The binder covered a patch of β-strands and neighbouring loops on a DUF4926 domain-containing protein from Cyanophyceae, a surface where exposed hydrophobic side chains lie among acidic ones.

Target sequence: MNLITLHNSVALLEDIETCQFMTDSPIILPKGQVGTVVEIYKNGEAYEVEFSDQDGQAYALVTILAQKLICLHYEKPCLSTVS

Starting design, a helical minibinder of 94 residues: QFINYKKLREINERAYRYYIIIRMFLKNLYRVTKSKTIRRRLVQILDKLLELILESPEVIIEVAEEELEELPFEEDELEEVAELFEEFKRRMLQ

Computed backbone of the complex, before any changes:
Amino acid sequence: MNLITLHNSVALLEDIETCQFMTDSPIILPKGQVGTVVEIYKNGEAYEVEFSDQDGQAYALVTILAQKLICLHYEKPCLSTVS
Amino acid sequence: QFINYKKLREINERAYRYYIIIRMFLKNLYRVTKSKTIRRRLVQILDKLLELILESPEVIIEVAEEELEELPFEEDELEEVAELFEEFKRRMLQ
Repeated sequence: MNLITLHNSVALLEDIETCQFMTDSPIILPKGQVGTVVEIYKNGEAYEVEFSDQDGQAYALVTILAQKLICLHYEKPCLSTVS
Repeated sequence: QFINYKKLREINERAYRYYIIIRMFLKNLYRVTKSKTIRRRLVQILDKLLELILESPEVIIEVAEEELEELPFEEDELEEVAELFEEFKRRMLQ
């Protein structure tokens, strides 16, 4: 079961060929590329994933099947107290 | 400093949702057509709608509808365009 929710960071489990956002410019999103979930489709069968550069500019916005994604939790949840 | 879109979500969650919804809508419309003329207009419409992300959803929807009415989509594309616009309105108003 793939428990992915809005705003999760996810990584690709395989290469995805697509186009850069609203262009005809092809791009390959490689296995391991990280994006942010911005929408959930059909009870988690697919997700809308945003891929952004270091300037915060989204270069791809892509619908991706759940089986091609893994959820990343690279920030340890250590906020057990309010600070 | 560069703009971090996760910061936008924290500062104004409604505007961030409009930002996402608008981009999903226009990206999907971009894929409906192969017309280079329509595609160029969709990019211009994107910029116009993104300037309105602090406005009410009704204003954003009205402007989107006005812009779409001017686009010469093919007859066989109109049903999908209408479906995408209805979904856009639904997401904007929730």

All structures were predicted, and every verdict on binding was computed from their interfaces rather than measured.

In the starting model, the binder's first helix supplied most contacts. Its Ile20 rested on target Val38, its Met24 on target Glu39, Tyr41 and Glu48, and its Leu26 and Tyr30 on the target loop bearing Met22. Binder Arg17, Arg23 and Lys27 formed salt bridges with target Glu39, Glu50 and Glu48, respectively. From the second helix, Arg39 paired with target Asp24 and Leu46 touched target Phe21. Elsewhere, binder Arg9 met target His7, and binder Arg91 paired with target Glu39. Each mutant was made from the best binder so far, the incumbent, and compared with it.

## Mutant 1: Phe2Pro

Phe2Pro was predicted to be harmless, and the starting design remained the incumbent. The phenylalanine, in the binder's N-terminal loop, had no stable contact, and proline only grazed target Gln57. Binder Val43 also came to rest on target Met22, with no evident benefit.

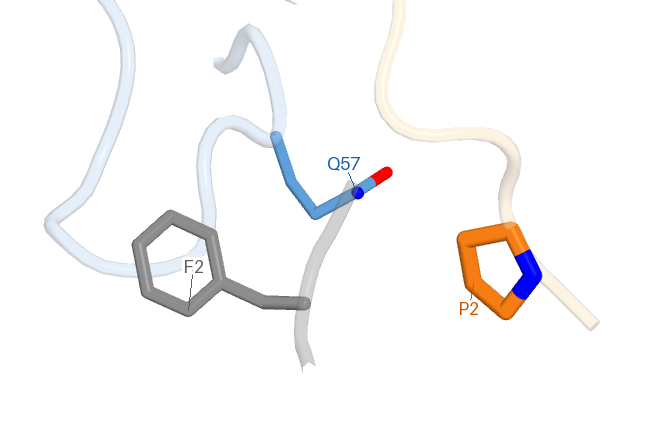
Phe2Pro beside target Gln57, with the old binder laid onto the new pose, the old side chain gray, the new one orange and the target residue blue. Here and below, any dashes link polar atoms that lie close in one sampled model; the text goes by what most predictions agree on, which may be fewer bonds.

## Mutant 2: Leu26Met

Leu26Met left predicted affinity about the same and was not kept. Both side chains reached from the first helix to target Met22, suggesting that flexible methionine could serve this hydrophobic contact as well as branched leucine.

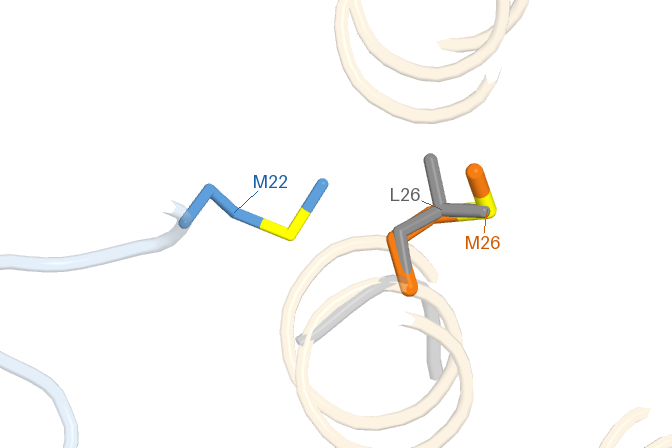
Leu26Met with target Met22.

## Mutant 3: Phe2Pro + Arg39Lys + Glu69Ser

Phe2Pro + Arg39Lys + Glu69Ser was predicted to boost binding and became the incumbent. Pro2 now lay against target Gln57. Lys39 preserved arginine's salt bridge to target Asp24 and also packed against that residue, while position 69, in the third helix, had no stable contact before or after. Binder Tyr30 gained packing with target Asp24, and binder Val43 with target Met22. A closer fit around this target loop may explain the gain, but no single mutation can be credited.

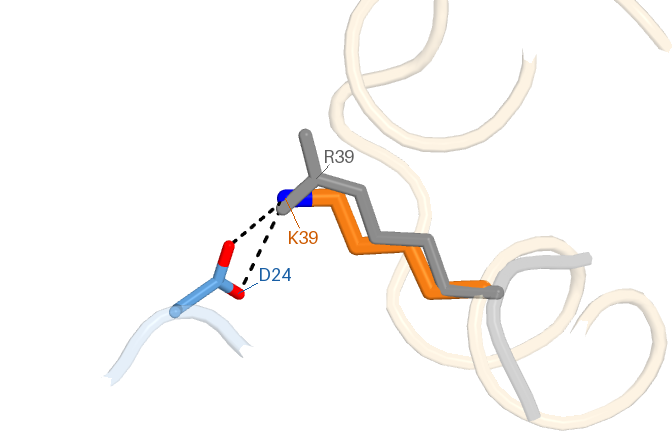
Arg39Lys with target Asp24.

## Mutant 4: Arg9Glu + Lys39Arg + Leu46Tyr

Predicted affinity was lower with Arg9Glu + Lys39Arg + Leu46Tyr, so the incumbent stood. Arg9 had hydrogen-bonded to target His7 and lain against it, whereas glutamate scarcely reached it. Arg39 kept the salt bridge to target Asp24 without lysine's packing, and the packing just gained by binder Tyr30 and Val43 disappeared. Tyr46 touched target Phe21 and Met22, as leucine had. Either the weakened His7 contact or a looser fit on the target loop could have been responsible.

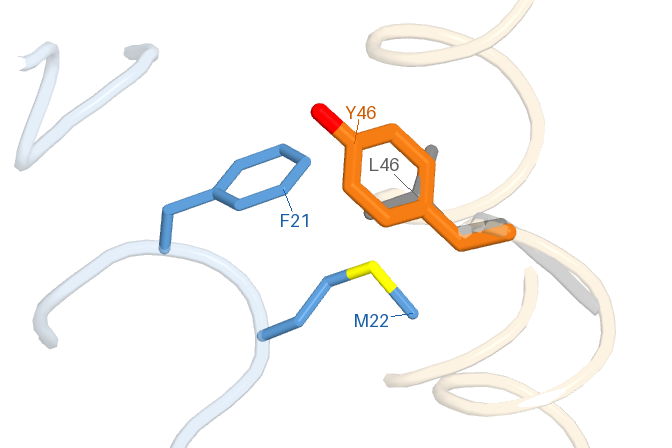
Leu46Tyr with target Phe21 and Met22.

## Mutant 5: Tyr30His

Tyr30His was predicted to be neutral and was not carried forward. Tyrosine had covered target Met22, Thr23 and Asp24. Histidine still covered the first two and hydrogen-bonded to the Met22 backbone, so a smaller aromatic ring with a polar edge appeared adequate.

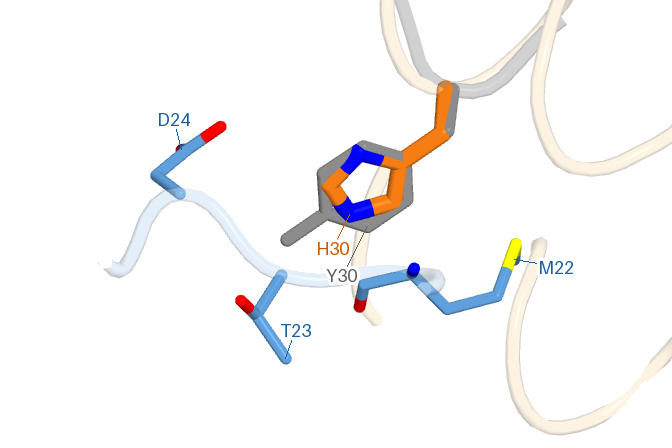
Tyr30His with target Met22, Thr23 and Asp24.

## Mutant 6: Ile20Trp + Tyr30Leu + Arg91Asn

The combination Ile20Trp + Tyr30Leu + Arg91Asn was predicted to be very harmful and was discarded. The binder could no longer be placed reliably, leaving its new contacts unknown. Bulky tryptophan may not have fitted where Ile20 met target Val38. Leucine also removed the ring that covered the target loop, and asparagine removed the charge that paired with target Glu39. These possible causes could not be separated.

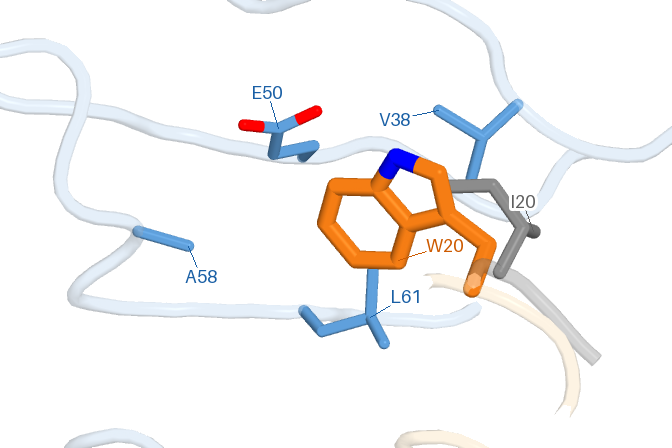
Ile20Trp with target Val38, Glu50, Ala58 and Leu61.

## Mutant 7: Tyr30Gln

Tyr30Gln was predicted to diminish binding sharply and was rejected. Glutamine hydrogen-bonded to the backbone of target Met22 and packed against that residue, but gave up target Thr23 and Asp24. The losses spread: binder Arg17 lost its hydrogen bond to the target Val38 backbone, and binder Lys27 and Lys39 lost their packing with target Phe21 and Asp24, respectively. Histidine had made the same Met22 hydrogen bond without penalty, which suggests that the broad face of a ring was what mattered.

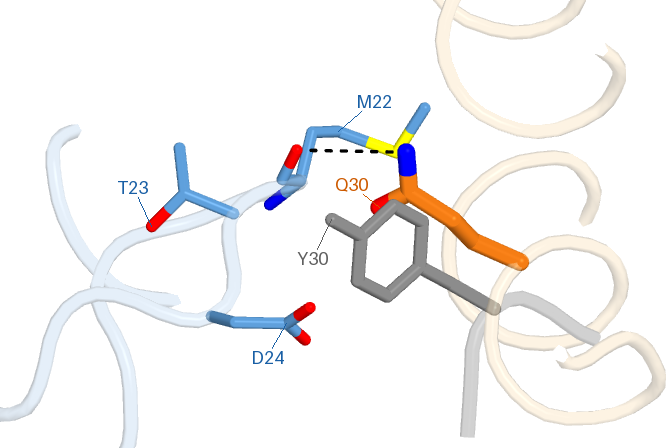
Tyr30Gln with target Met22, Thr23 and Asp24.

## Mutant 8: Met24Ile

Met24Ile was predicted to be helpful, and this mutant became the incumbent. Methionine had touched Glu39, Tyr41 and Glu48 on the target's strands, and isoleucine retained only the glutamates. The gain belonged to this mutation, although the contacts did not explain it. Possibly a compact side chain with fewer rotatable bonds cost less to hold still in the interface.

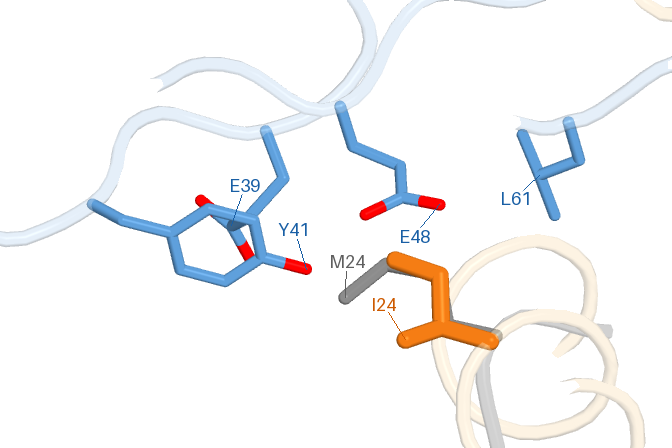
Met24Ile with target Glu39, Tyr41, Glu48 and Leu61.

## Mutant 9: Tyr5Phe

With Tyr5Phe, predicted affinity was essentially unchanged, and tyrosine stayed. Neither ring made a lasting target contact from this loop position, so removing the hydroxyl apparently took nothing from the interface.

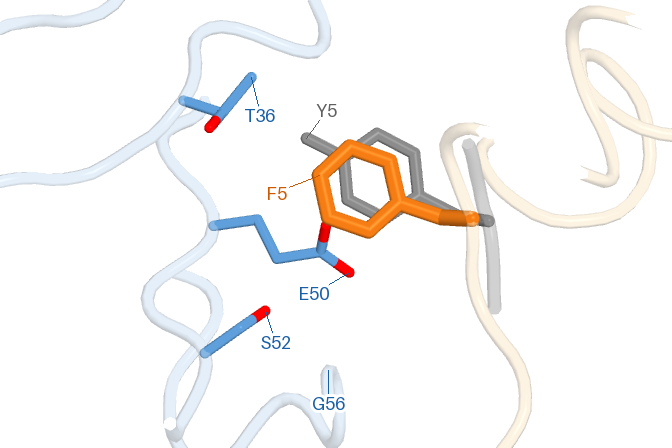
Tyr5Phe with target Thr36, Glu50, Ser52 and Gly56.

## Mutant 10: Pro2Leu + Tyr5His + Lys36Asn

Pro2Leu + Tyr5His + Lys36Asn was predicted to be harmless but did not displace the incumbent. Leu2 lost proline's contact with target Gln57, position 5 remained unengaged, and Asn36 in the second helix brushed target Asp24 where lysine had no stable partner. Binder Arg9 also let go of target His7, and binder Arg17 lost its salt bridge to target Glu39. These contacts seemed dispensable in this setting.

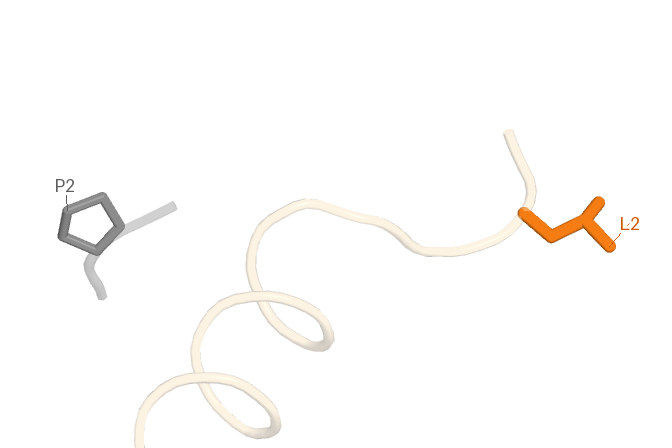
Pro2Leu, with the old binder laid onto the new pose and no target residue close enough to draw.

## Mutant 11: Ile3Met + Arg9Phe + Leu26Arg

Predicted affinity was far lower for Ile3Met + Arg9Phe + Leu26Arg, which was dropped. Met3 lost a glancing contact with target Gln57, and Phe9 lay against target Leu6 and His7 without arginine's hydrogen bond. Arg26 still touched target Met22, but binder Leu46 left target Phe21 and Met22, and binder Tyr30 left target Asp24. New contacts from binder Tyr5 to target Val38 and Glu50, and from binder Tyr16 to target His7, did not compensate. A charge at position 26 may have disrupted the hydrophobic cluster, though that mutation was not tested alone.

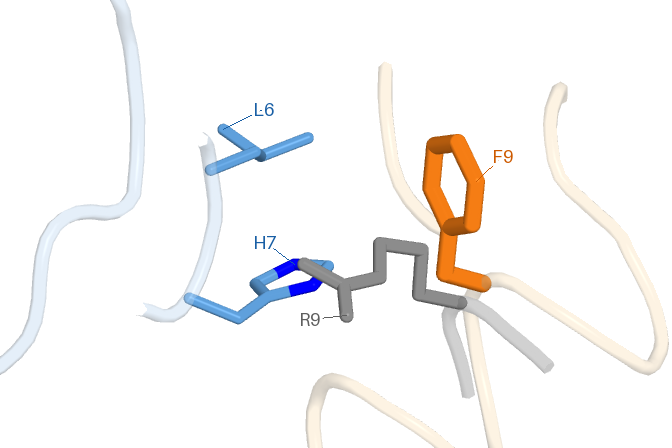
Arg9Phe with target Leu6 and His7, the old binder laid onto the new pose.

## Mutant 12: Leu26Met + Ile38Val + Arg91Glu

Leu26Met + Ile38Val + Arg91Glu made little difference to predicted binding and was set aside. Met26 maintained the contact with target Met22, and position 38 in the second helix had no stable partner in either form. In the fourth helix, Glu91 replaced a salt bridge to target Glu39 with a nearby like charge. Tolerance of this reversal suggested that the bridge contributed little.

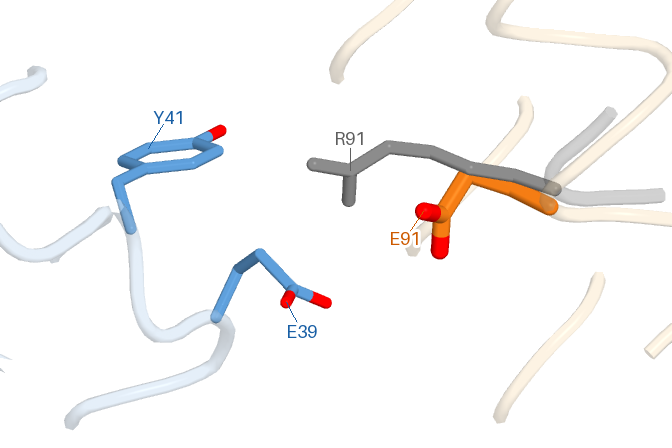
Arg91Glu with target Glu39 and Tyr41.

## Mutant 13: Arg9Ala + Arg23Met + Leu26Thr

Arg9Ala + Arg23Met + Leu26Thr was predicted to be neutral, leaving the incumbent in place. Ala9 gave up target His7, Met23 kept target Phe21 but lost the salt bridge to target Glu50, and Thr26 still met target Met22. Meanwhile, binder Tyr19 gained a hydrogen bond to target Glu50, and the binder's Ile3 backbone gained one to target Gln57. These may have offset the loss of the arginines.

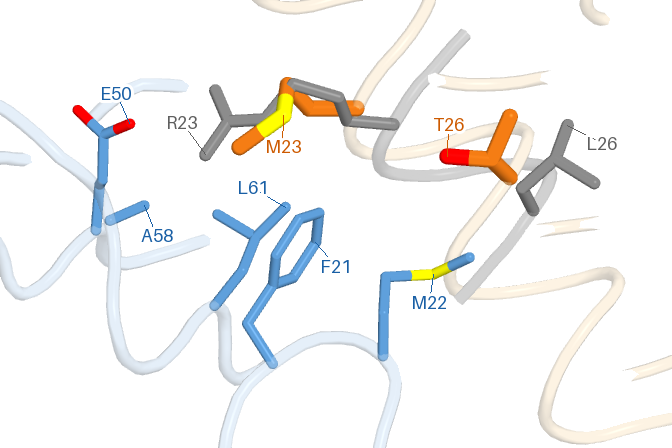
Arg23Met + Leu26Thr with target Phe21, Met22, Glu50, Ala58 and Leu61.

## Mutant 14: Ile24Ala + Lys27Arg + Tyr30Lys

Ile24Ala + Lys27Arg + Tyr30Lys was predicted to diminish binding greatly and was not kept. No dependable model of the complex emerged. In the incumbent, Lys27 had lain against target Phe21 and Leu61 while pairing with target Glu48 and hydrogen-bonding to the Leu61 backbone, an arrangement that arginine's broader tip might not fit. However, alanine also shortened the side chain facing target Glu39 and Glu48, and losing the ring at position 30 might have been enough by itself.

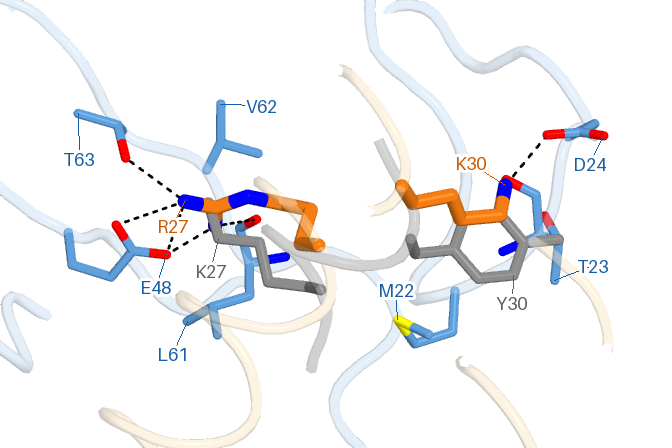
Lys27Arg + Tyr30Lys with target Met22, Thr23, Asp24, Glu48, Leu61, Val62 and Thr63.

## Mutant 15: Thr37Glu

Thr37Glu was predicted to be harmless, and the incumbent was retained. Neither residue engaged the target steadily from this second-helix position, which probably explains why the added charge mattered little.

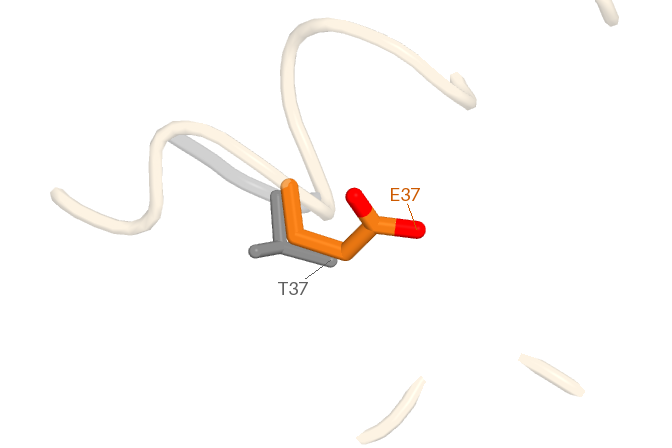
Thr37Glu, with no target residue close enough to draw.

## Mutant 16: Arg23Ala + Leu26Met + Glu62Lys

Predicted affinity was higher with Arg23Ala + Leu26Met + Glu62Lys, which became the incumbent. Ala23 still touched target Phe21 but gave up the salt bridge to target Glu50. Met26 stayed on target Met22, and position 62 in the third helix remained without a stable contact. The binder's N-terminal loop gained a hold: its Ile3 backbone hydrogen-bonded to target Gln57, its Asn4 lay against target Asp55, and its Tyr5 made a backbone-to-backbone hydrogen bond with target Gly56.

Removing the long arginine may have let that loop settle, and Lys62 may have suited the acidic target from a distance. Leu26Met had been neutral in an earlier background, but the individual contributions here remained unresolved.

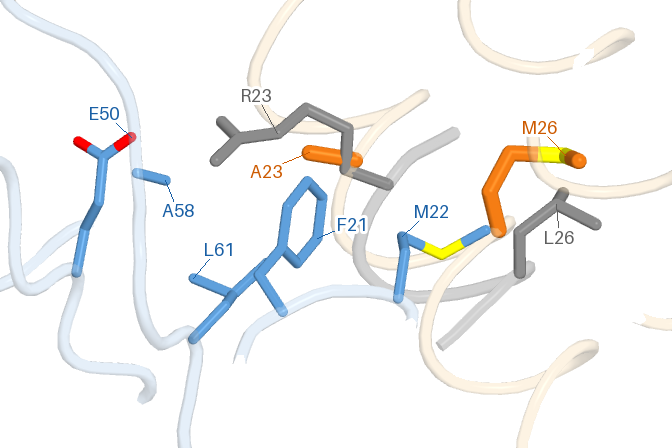
Arg23Ala + Leu26Met with target Phe21, Met22, Glu50, Ala58 and Leu61.

## Mutant 17: Lys6Gln + Glu10His + Arg31Gln

Lys6Gln + Glu10His + Arg31Gln left predicted binding much as it was and was not adopted. In the binder's loop, Gln6 kept lysine's packing with target Ser52 and Gly56 and added hydrogen bonds to target Glu50 and Ser52, while position 10 stayed unengaged. In the first helix, Gln31 lost arginine's packing with target Cys19, its hydrogen bond to the target Thr23 backbone and its salt bridge to target Asp24. Gains and losses may have cancelled.

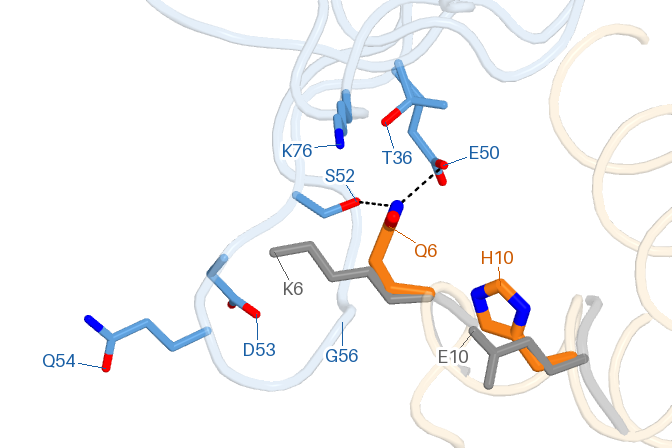
Lys6Gln + Glu10His with target Thr36, Glu50, Ser52, Asp53, Gln54, Gly56 and Lys76.

## Mutant 18: Arg9Gly + Ile24Val + Tyr30Thr

Arg9Gly + Ile24Val + Tyr30Thr was predicted to be severely harmful and was rejected. Gly9 lost target His7, while Val24 kept target Glu48 and added target Leu61. Thr30 touched only Met22 of the target loop that tyrosine had covered, and binder Arg31 slipped off target Cys19. Given the result for Tyr30Gln, the missing ring was the likeliest cause, although the other mutations may have contributed.

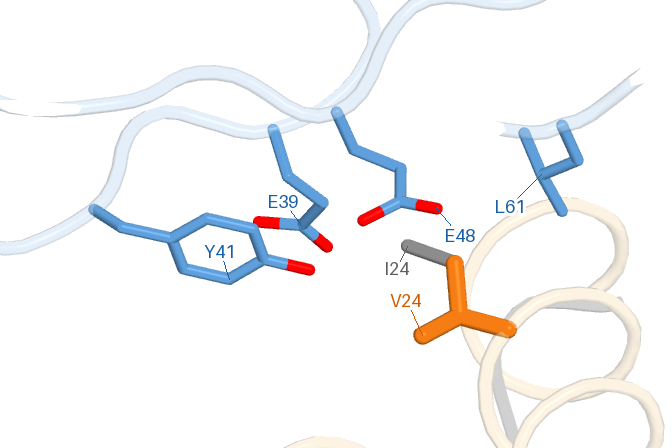
Ile24Val with target Glu39, Tyr41, Glu48 and Leu61.

## The final design

Mutant 16 was the best design overall: QPINYKKLREINERAYRYYIIIAIFMKNLYRVTKSKTIKRRLVQILDKLLELILESPEVIIKVAEEELSELPFEEDELEEVAELFEEFKRRMLQ

It carried Phe2Pro + Arg23Ala + Met24Ile + Leu26Met + Arg39Lys + Glu62Lys + Glu69Ser. Its predicted affinity was far higher than that of the starting design, and its interface was modelled with confidence.

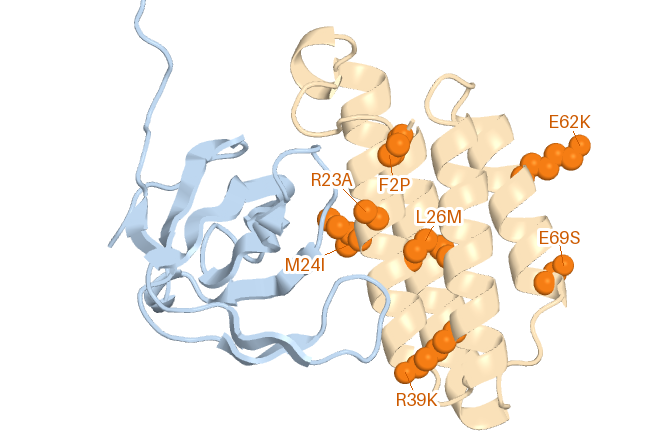
The final complex, with the target pale blue, the binder pale orange and the side chains that differ from the start as orange spheres.

The predictions favored a binder that fitted closely around the target loop from Phe21 to Asp24. The clearest preference was for an aromatic ring, tyrosine or histidine, at binder position 30, since every mutant without one fared far worse. Around it, the best design placed hydrophobic Met26, Val43 and Leu46 on target Met22, and positive Arg31 and Lys39 beside target Asp24, although Arg31 appeared replaceable.

Over the target's strands, the predictions preferred isoleucine to methionine at binder position 24. Binder Ile20, on target Val38, and Lys27, at target Glu48 and Leu61, seemed worth preserving, though neither was changed alone. A small residue at binder position 23 accompanied a predicted gain and backbone hydrogen bonds from the N-terminal loop to target Gly56 and Gln57. The contacts of binder Arg9 and Arg91 could be lost at little predicted cost.

The changes to avoid were a nonaromatic residue at binder position 30 and, on the weaker evidence of combined mutations, great bulk at position 20 or a charged side chain at position 26.